# Fitting a helical minibinder to ATG12

A phenylalanine at the end of a short helix lies at the heart of this binding site, with a second phenylalanine, several asparagines and acidic side chains nearby. The target is the ubiquitin-like autophagy protein ATG12 from seed plants, and the binder is an 84-residue miniprotein.

Target sequence: MAAEADQKVVVHVRSTGDAPILKQSKFKISGRDKFLKVIEFLRRQLHQDTLFVYINSAFSPNPDELVIDLYNNFGIDGKLVVNYALSAAWG

Starting binder sequence: HLSPAERAQRRENRRLRRRIDRMLATLERHRAKLDPEETRELMAVLRRMAANLIVNVSPRNSRYLERALVAFKPFMDGMLAAAQ

A model of the two together, with the target as the first chain:
């Protein structure tokens, strides 16, 4: 179902590879926010400037894409699931 | 009474929908050999993309979906190869 842009989206971040598992793995963000906000959240929590961030371990969104657009296309079970890794590894 | 541009966009959306349906059919055919959670998640995203094509006919959305399919196809092919 499509959601309104000013609606909150639940983002669920999941580690891949040897990236640390975060204690806070879910948070709400405005659909008007850019995906960059998710990337910045992860950088702060991991104390890392270099991260690789994906949807379904395959599609890396541009940082200036809107969260609502990503949610409407790729949301699962009411959440936008985002994988993060410390290294760019396919597989 | 659709404009030429509207007809072209509907044709493009049908093309994208057929690509998604082919990927879904492939995943379903091999489901027993594939990782259950990876398969469930990829199929759910593909179904959501297909549903969004119906309600969002903009060229911007179609470009997003094409970029996503370019990324998801090799991922699916890797899942299938690993199941050999």
């Amino acid at each position: 179902m499509a959601a309104e842009a000013d609606q909150k989206v639940v983002v669920h971040v999941r580690s891949t590879g040897d990236a640390p598992i975060l204690k806070q793995s879910k948070f709400k963000i405005s659909g008007r926010d850019k995906f960059l906000k998710v990337i910045e959240f992860l950088r702060r929590q991991l104390h890392q400037d270099t991260l690789f961030v994906y949807i379904n371990s395959a599609f890396s969104p541009n940082p200036d894409e809107l969260v609502i657009d990503l949610y409407n296309n790729f949301g699962i079970d009411g959440k936008l699931v985002v994988n993060y890794a410390l290294s760019a590894a396919w597989g | 009474h659709l404009s030429p541009a509207e007809r072209a966009q509907r044709r493009e959306n049908r093309r994208l929908r057929r690509r998604i349906d082919r990927m879904l059919a492939t995943l379903e055919r091999h489901r027993a050999k594939l990782d259950p959670e990876e398969t469930r998640e990829l199929m759910a995203v593909l179904r959501r993309m297909a549903a969004n094509l119906i309600v969002n006919v903009s060229p911007r959305n179609s470009r997003y979906l094409e970029r996503a399919l370019v990324a998801f196809k090799p991922f699916m092919d890797g899942m299938l190869a690993a199941a050999q």

The binder's second and third helices meet over that central residue, target Phe74. Helix 2 extends toward target Ile76 and Asp77, while helix 3 covers target Phe59. Every structure and outcome here is a computed prediction, with no affinity measurement behind it. Each variant is compared with the incumbent, the best design up to that point.

## 1. Ala68Val

Ala68Val, in helix 3, is predicted to bind far worse than the starting design. The alanine rests against target Phe59 and Phe74, whereas the valine variant cannot be placed with confidence. A branched side chain probably needs more room than these rings leave.

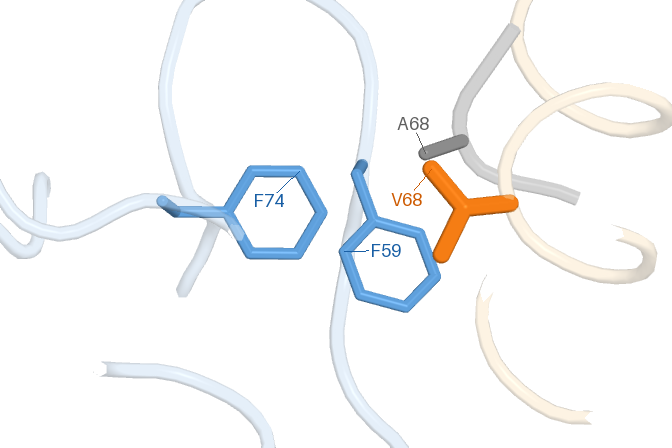
Ala68Val beside target Phe59 and Phe74, with the old side chain gray, the new one orange and target residues blue. Dashes in these pictures mark polar contacts in a single prediction; the discussion ignores those that don't recur across predictions.

## 2. Arg48Phe

In helix 2, Arg48Phe is predicted to diminish binding greatly. The arginine donates hydrogen bonds to the backbone of target Tyr71, Asn72 and Gly75, where a helix ends. Phenylalanine offers these carbonyls neither donors nor positive charge, and no reliable binding arrangement emerges.

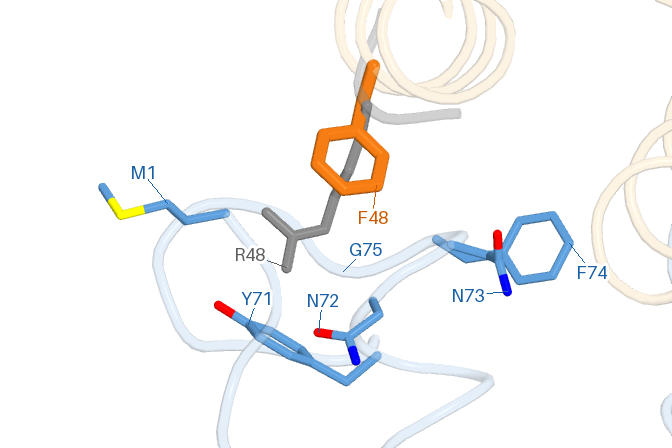
Arg48Phe with the target segment from Tyr71 to Gly75.

## 3. Ala71Phe

The Ala71Phe variant is predicted to bind more weakly. On helix 3, the alanine's methyl group meets target loop residues Ala58 and Phe59. A ring may be too bulky here, although the variant's modelled position is too uncertain to show this.

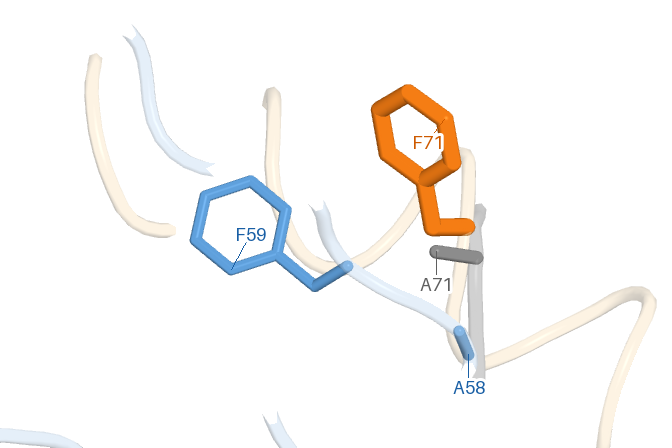
Ala71Phe next to target Ala58 and Phe59.

## 4. Arg48His

With Arg48His, the design is predicted to bind much worse. No dependable complex is obtained. Histidine can form hydrogen bonds, but it is short and mostly neutral, so it probably cannot replace arginine along target Tyr71 to Gly75.

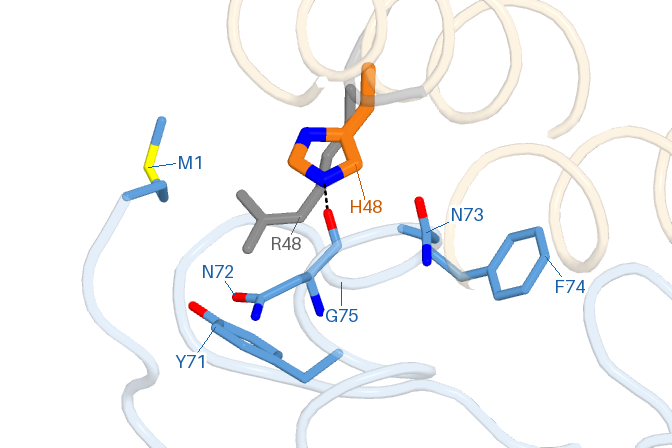
Arg48His alongside target residues Tyr71 to Gly75.

## 5. Ala68Gly

Ala68Gly is predicted to boost binding greatly and becomes the incumbent. Without the methyl group, position 68 only grazes target Phe59 and Phe74, but binder Tyr64 gains contacts with target Phe59, Leu70 and Asn73. In exchange, binder Arg48 releases target Gly75, and binder Asn52 leaves target Asn72.

Glycine usually destabilizes a helix. Here, the preference for glycine over alanine over valine suggests that letting helix 3 settle against the target outweighs that cost.

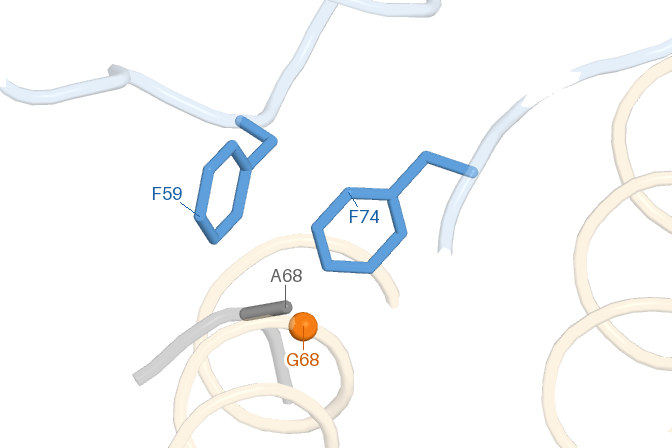
Ala68Gly facing target Phe59 and Phe74.

## 6. Val45Tyr

Added to the Gly68 incumbent, Val45Tyr is predicted to diminish binding sharply. This helix 2 valine nestles among target Asn56, Phe74 and Ile76. Tyrosine yields no trustworthy placement, plausibly because it overfills a space suited to a compact nonpolar group.

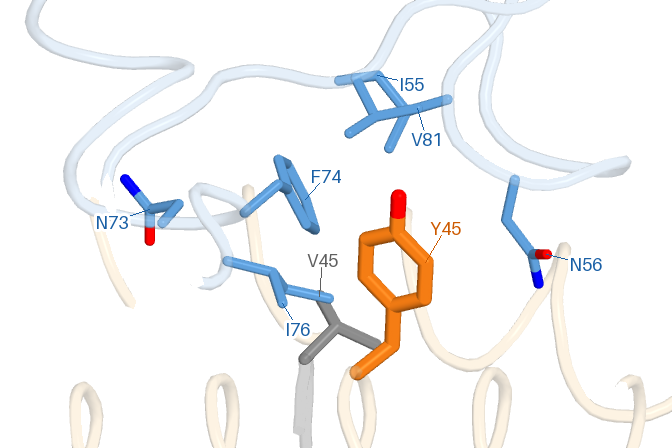
Val45Tyr among target residues including Asn56, Phe74 and Ile76.

## 7. Arg40Lys

The helix 2 substitution Arg40Lys gives a design predicted to bind far more weakly. Arginine forms a salt bridge with target Asp77, while lysine finds no lasting partner. Binder Glu41 and Arg48 also lose their packing against target Ile76 and Tyr71, respectively. Charge alone seems insufficient without arginine's reach and broad guanidinium group.

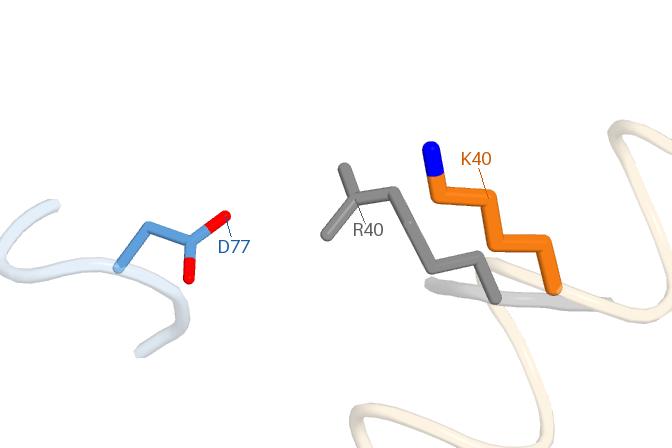
Arg40Lys near target Asp77.

## 8. Tyr64Leu

Tyr64Leu, in helix 3, is predicted to bind more tightly and joins Ala68Gly in the incumbent. Leucine keeps tyrosine's contacts with target Phe59, Glu65, Asp69, Leu70 and Phe74, giving up Asn73. Binder Arg48 now reaches target Asn73 and Gly75, and binder Asn52 regains target Asn72, although binder Ala44 leaves target Ile76. The smaller side chain may fill this hollow while letting helix 2 seat differently.

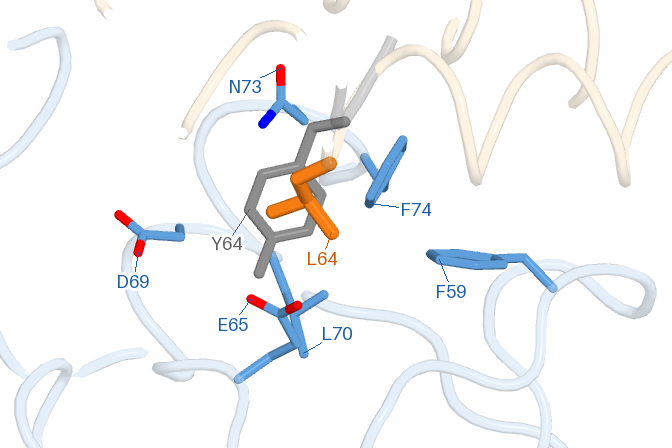
Tyr64Leu amid target Phe59, Glu65, Asp69, Leu70, Asn73 and Phe74.

## 9. Arg48Lys

Arg48Lys is predicted to leave binding about unchanged, so arginine stays. Lysine loses the hydrogen bonds to the target backbone but still lies against target Asn72 and Asn73, and binder Met49 gains a backbone hydrogen bond with that Asn73. A long, positive side chain may matter more than arginine's particular bonds, since a helix's C-terminal end carries partial negative charge.

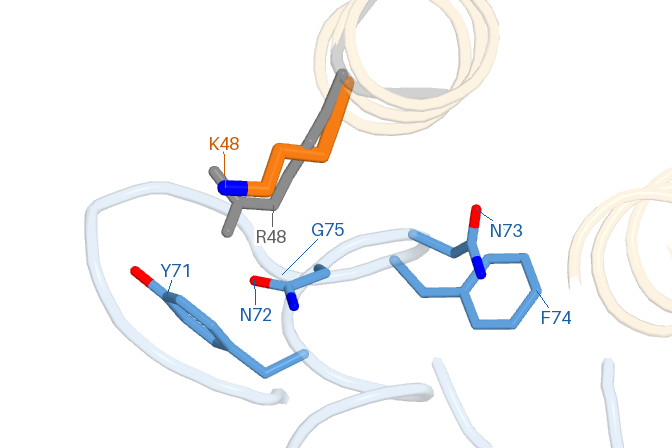
Arg48Lys beside target Tyr71 through Gly75.

## 10. Leu64Ala

The Leu64Ala variant is predicted to bind much worse. Leucine spans a hollow that includes target Phe59 and Leu70, whereas alanine merely brushes target Glu65, Asn73 and Phe74. Trimming this far probably leaves the space unfilled.

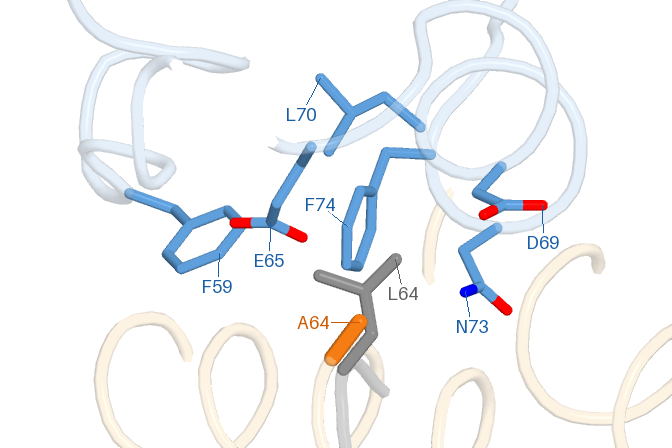
Leu64Ala with target Phe59, Glu65, Asp69, Leu70, Asn73 and Phe74.

## 11. Val55Ile

Val55Ile is predicted to bind about as well as the incumbent and is not kept. Neither side chain at this helix 2 position touches the target consistently, which fits the neutral result.

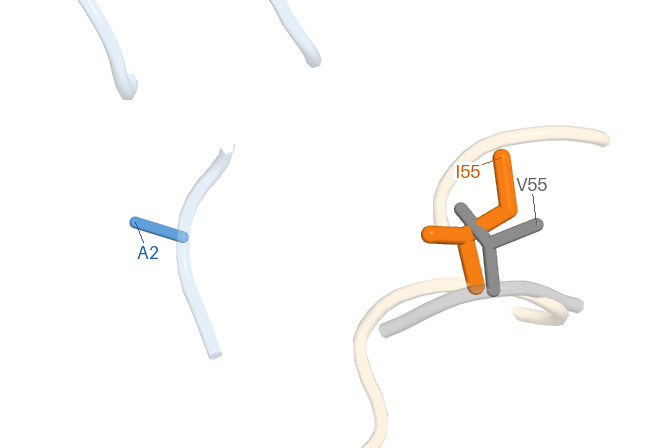
Val55Ile with target Ala2.

## 12. Lys73Arg

Lys73Arg, on the binder's helix 3, makes essentially no difference to predicted binding, and lysine remains. The charge is preserved, and neither residue has a persistent partner on the target.

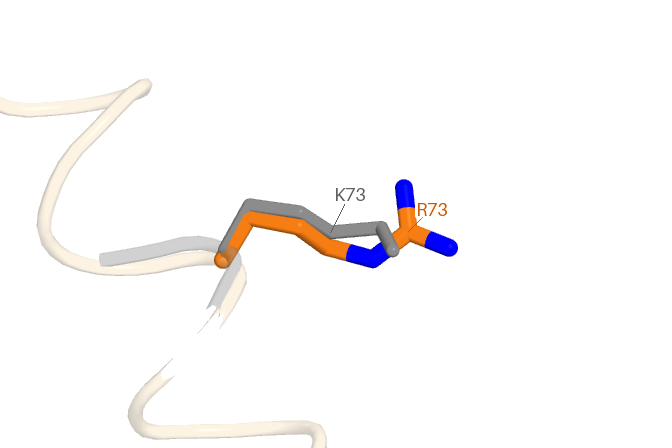
Lys73Arg, with no target residue near enough to draw.

## 13. Ala71Ile

Ala71Ile is predicted to diminish binding substantially. In the incumbent, alanine touches target Phe59, and isoleucine adds target Ala58. Binder Met49 also gains target Asn73, but binder Phe75 parts from target Ser57. Together with Ala71Phe, this suggests that bulk here props helix 3 away from the loop. Added contact need not mean a better fit.

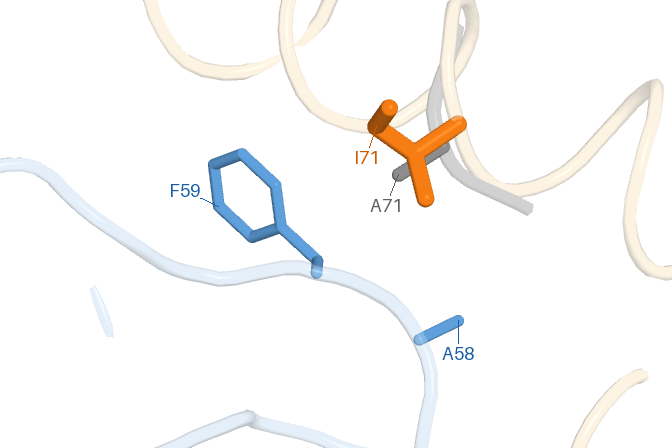
Ala71Ile opposite target Ala58 and Phe59.

## 14. Arg48Tyr

A binder carrying Arg48Tyr is predicted to bind far more weakly. Arginine's hold on the backbone of target Tyr71 and Asn72 gives way to an uncertain complex. A hydroxyl on a rigid ring apparently cannot stand in for a flexible cation.

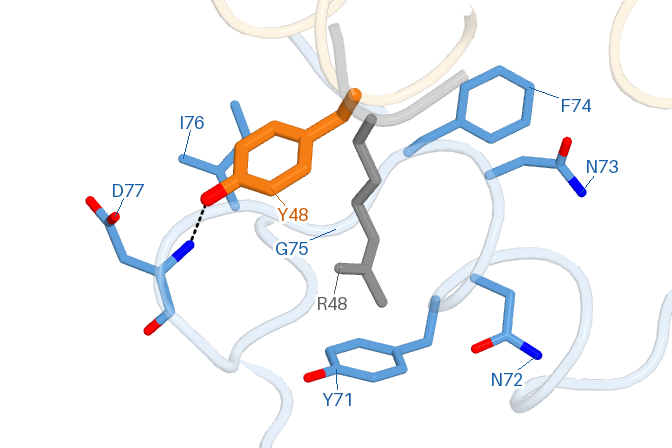
Arg48Tyr along the target stretch from Tyr71 to Asp77.

## 15. Leu64Phe

Leu64Phe is predicted to bind far worse. The ring retains target Glu65, Asp69 and Leu70 but loses Phe59 and Phe74, and binder Phe72 also loses target Phe59. As with tyrosine, a flat ring seems to fit less well than leucine, though the size of this penalty is only partly explained.

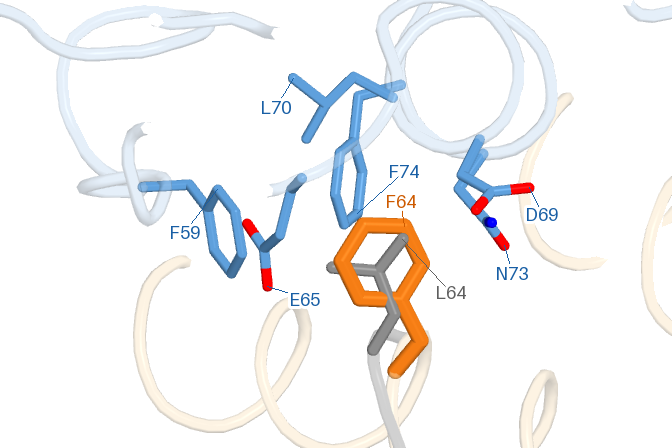
Leu64Phe surrounded by target Phe59, Glu65, Asp69, Leu70, Asn73 and Phe74.

## 16. Leu64Gln

With Leu64Gln, predicted binding holds roughly level, and the incumbent stands. Glutamine loses target Phe59 but stays against Asp69, Leu70 and Phe74, adding hydrogen bonds to Glu65 and Asn73. This partly polar hollow appears to accept either chemistry in a medium-sized side chain.

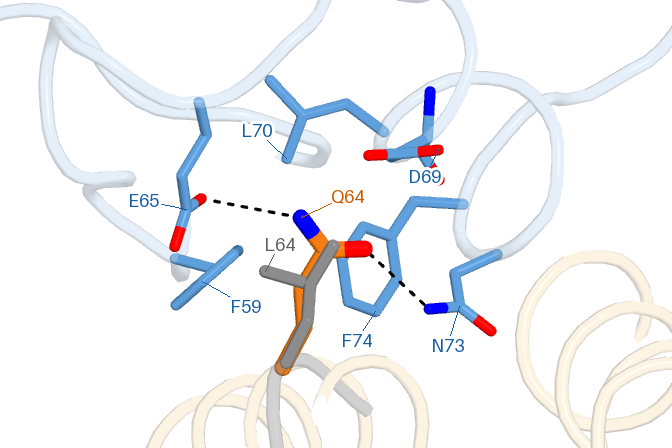
Leu64Gln among target Phe59, Glu65, Asp69, Leu70, Asn73 and Phe74.

## 17. Leu65Phe

On helix 3, Leu65Phe is predicted to diminish binding. Leucine leans against target Asn73, which phenylalanine scarcely reaches. Binder Arg48 gains a hydrogen bond to the backbone of target Gly75, apparently too little to offset the poorer packing.

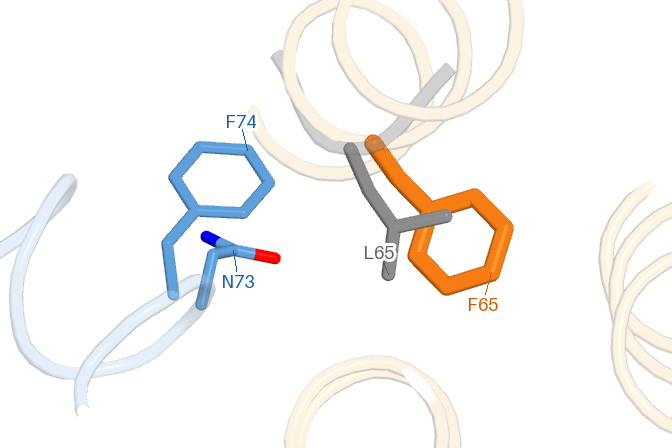
Leu65Phe near target Asn73 and Phe74.

## 18. Arg48Leu

The Arg48Leu variant is predicted to bind much more weakly. Of arginine's target partners, leucine keeps only Gly75 and makes no hydrogen bonds. Losses spread along helix 2, as binder Arg40, Glu41 and Val45 separate from target Asp77, Ile76 and Phe74, respectively. A long cation at position 48 may help position the whole helix.

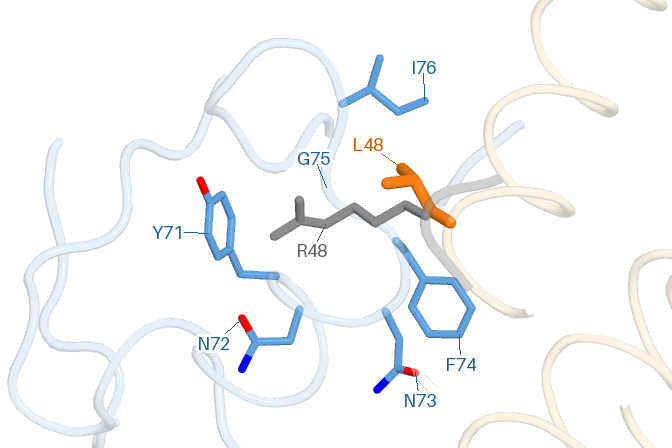
Arg48Leu beside target Tyr71 through Ile76.

## 19. Glu41Ser

Glu41Ser is predicted to bind about equally well and is not carried forward. The helix 2 glutamate forms a salt bridge with target Arg14 and touches target Ile76, while serine only skims Ile76. The bridge may contribute little because pairing charges also means stripping away their water.

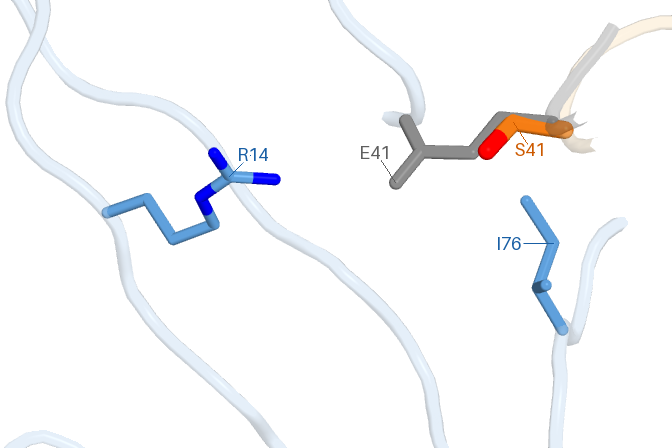
Glu41Ser with target Arg14 and Ile76.

## The resulting design and what ATG12 favors

The best design is Ala68Gly + Tyr64Leu. It is predicted to bind far better than the start, with a confidently modelled interface.

Final binder sequence: HLSPAERAQRRENRRLRRRIDRMLATLERHRAKLDPEETRELMAVLRRMAANLIVNVSPRNSRLLERGLVAFKPFMDGMLAAAQ

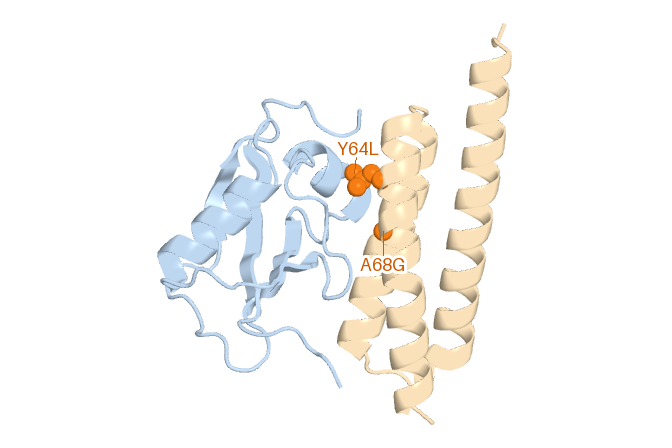
The final complex, with ATG12 pale blue, the binder pale orange and the Ala68Gly + Tyr64Leu positions as orange spheres.

The predictions favor a close fit of binder helix 3 over target Phe59 and Phe74. That means glycine at position 68, alanine at 71, and a medium-sized leucine or glutamine at 64. Leucine fares better than phenylalanine at 65.

On helix 2, they favor compact valine at 45, arginine at 40 to reach target Asp77, and arginine or lysine at 48 beside the end of the target helix. Binder positions 41, 55 and 73 tolerate the substitutions tried. Binder Met49, Phe72 and Phe75 supply further packing, Asn52 and Asn61 hydrogen-bond to target Asn73, and Arg60 pairs with target Asp69, but no variant tests their importance.

The predictions argue against extra bulk at binder positions 45, 68 and 71, alanine or a ring at 64, lysine at 40, and rings or leucine at 48.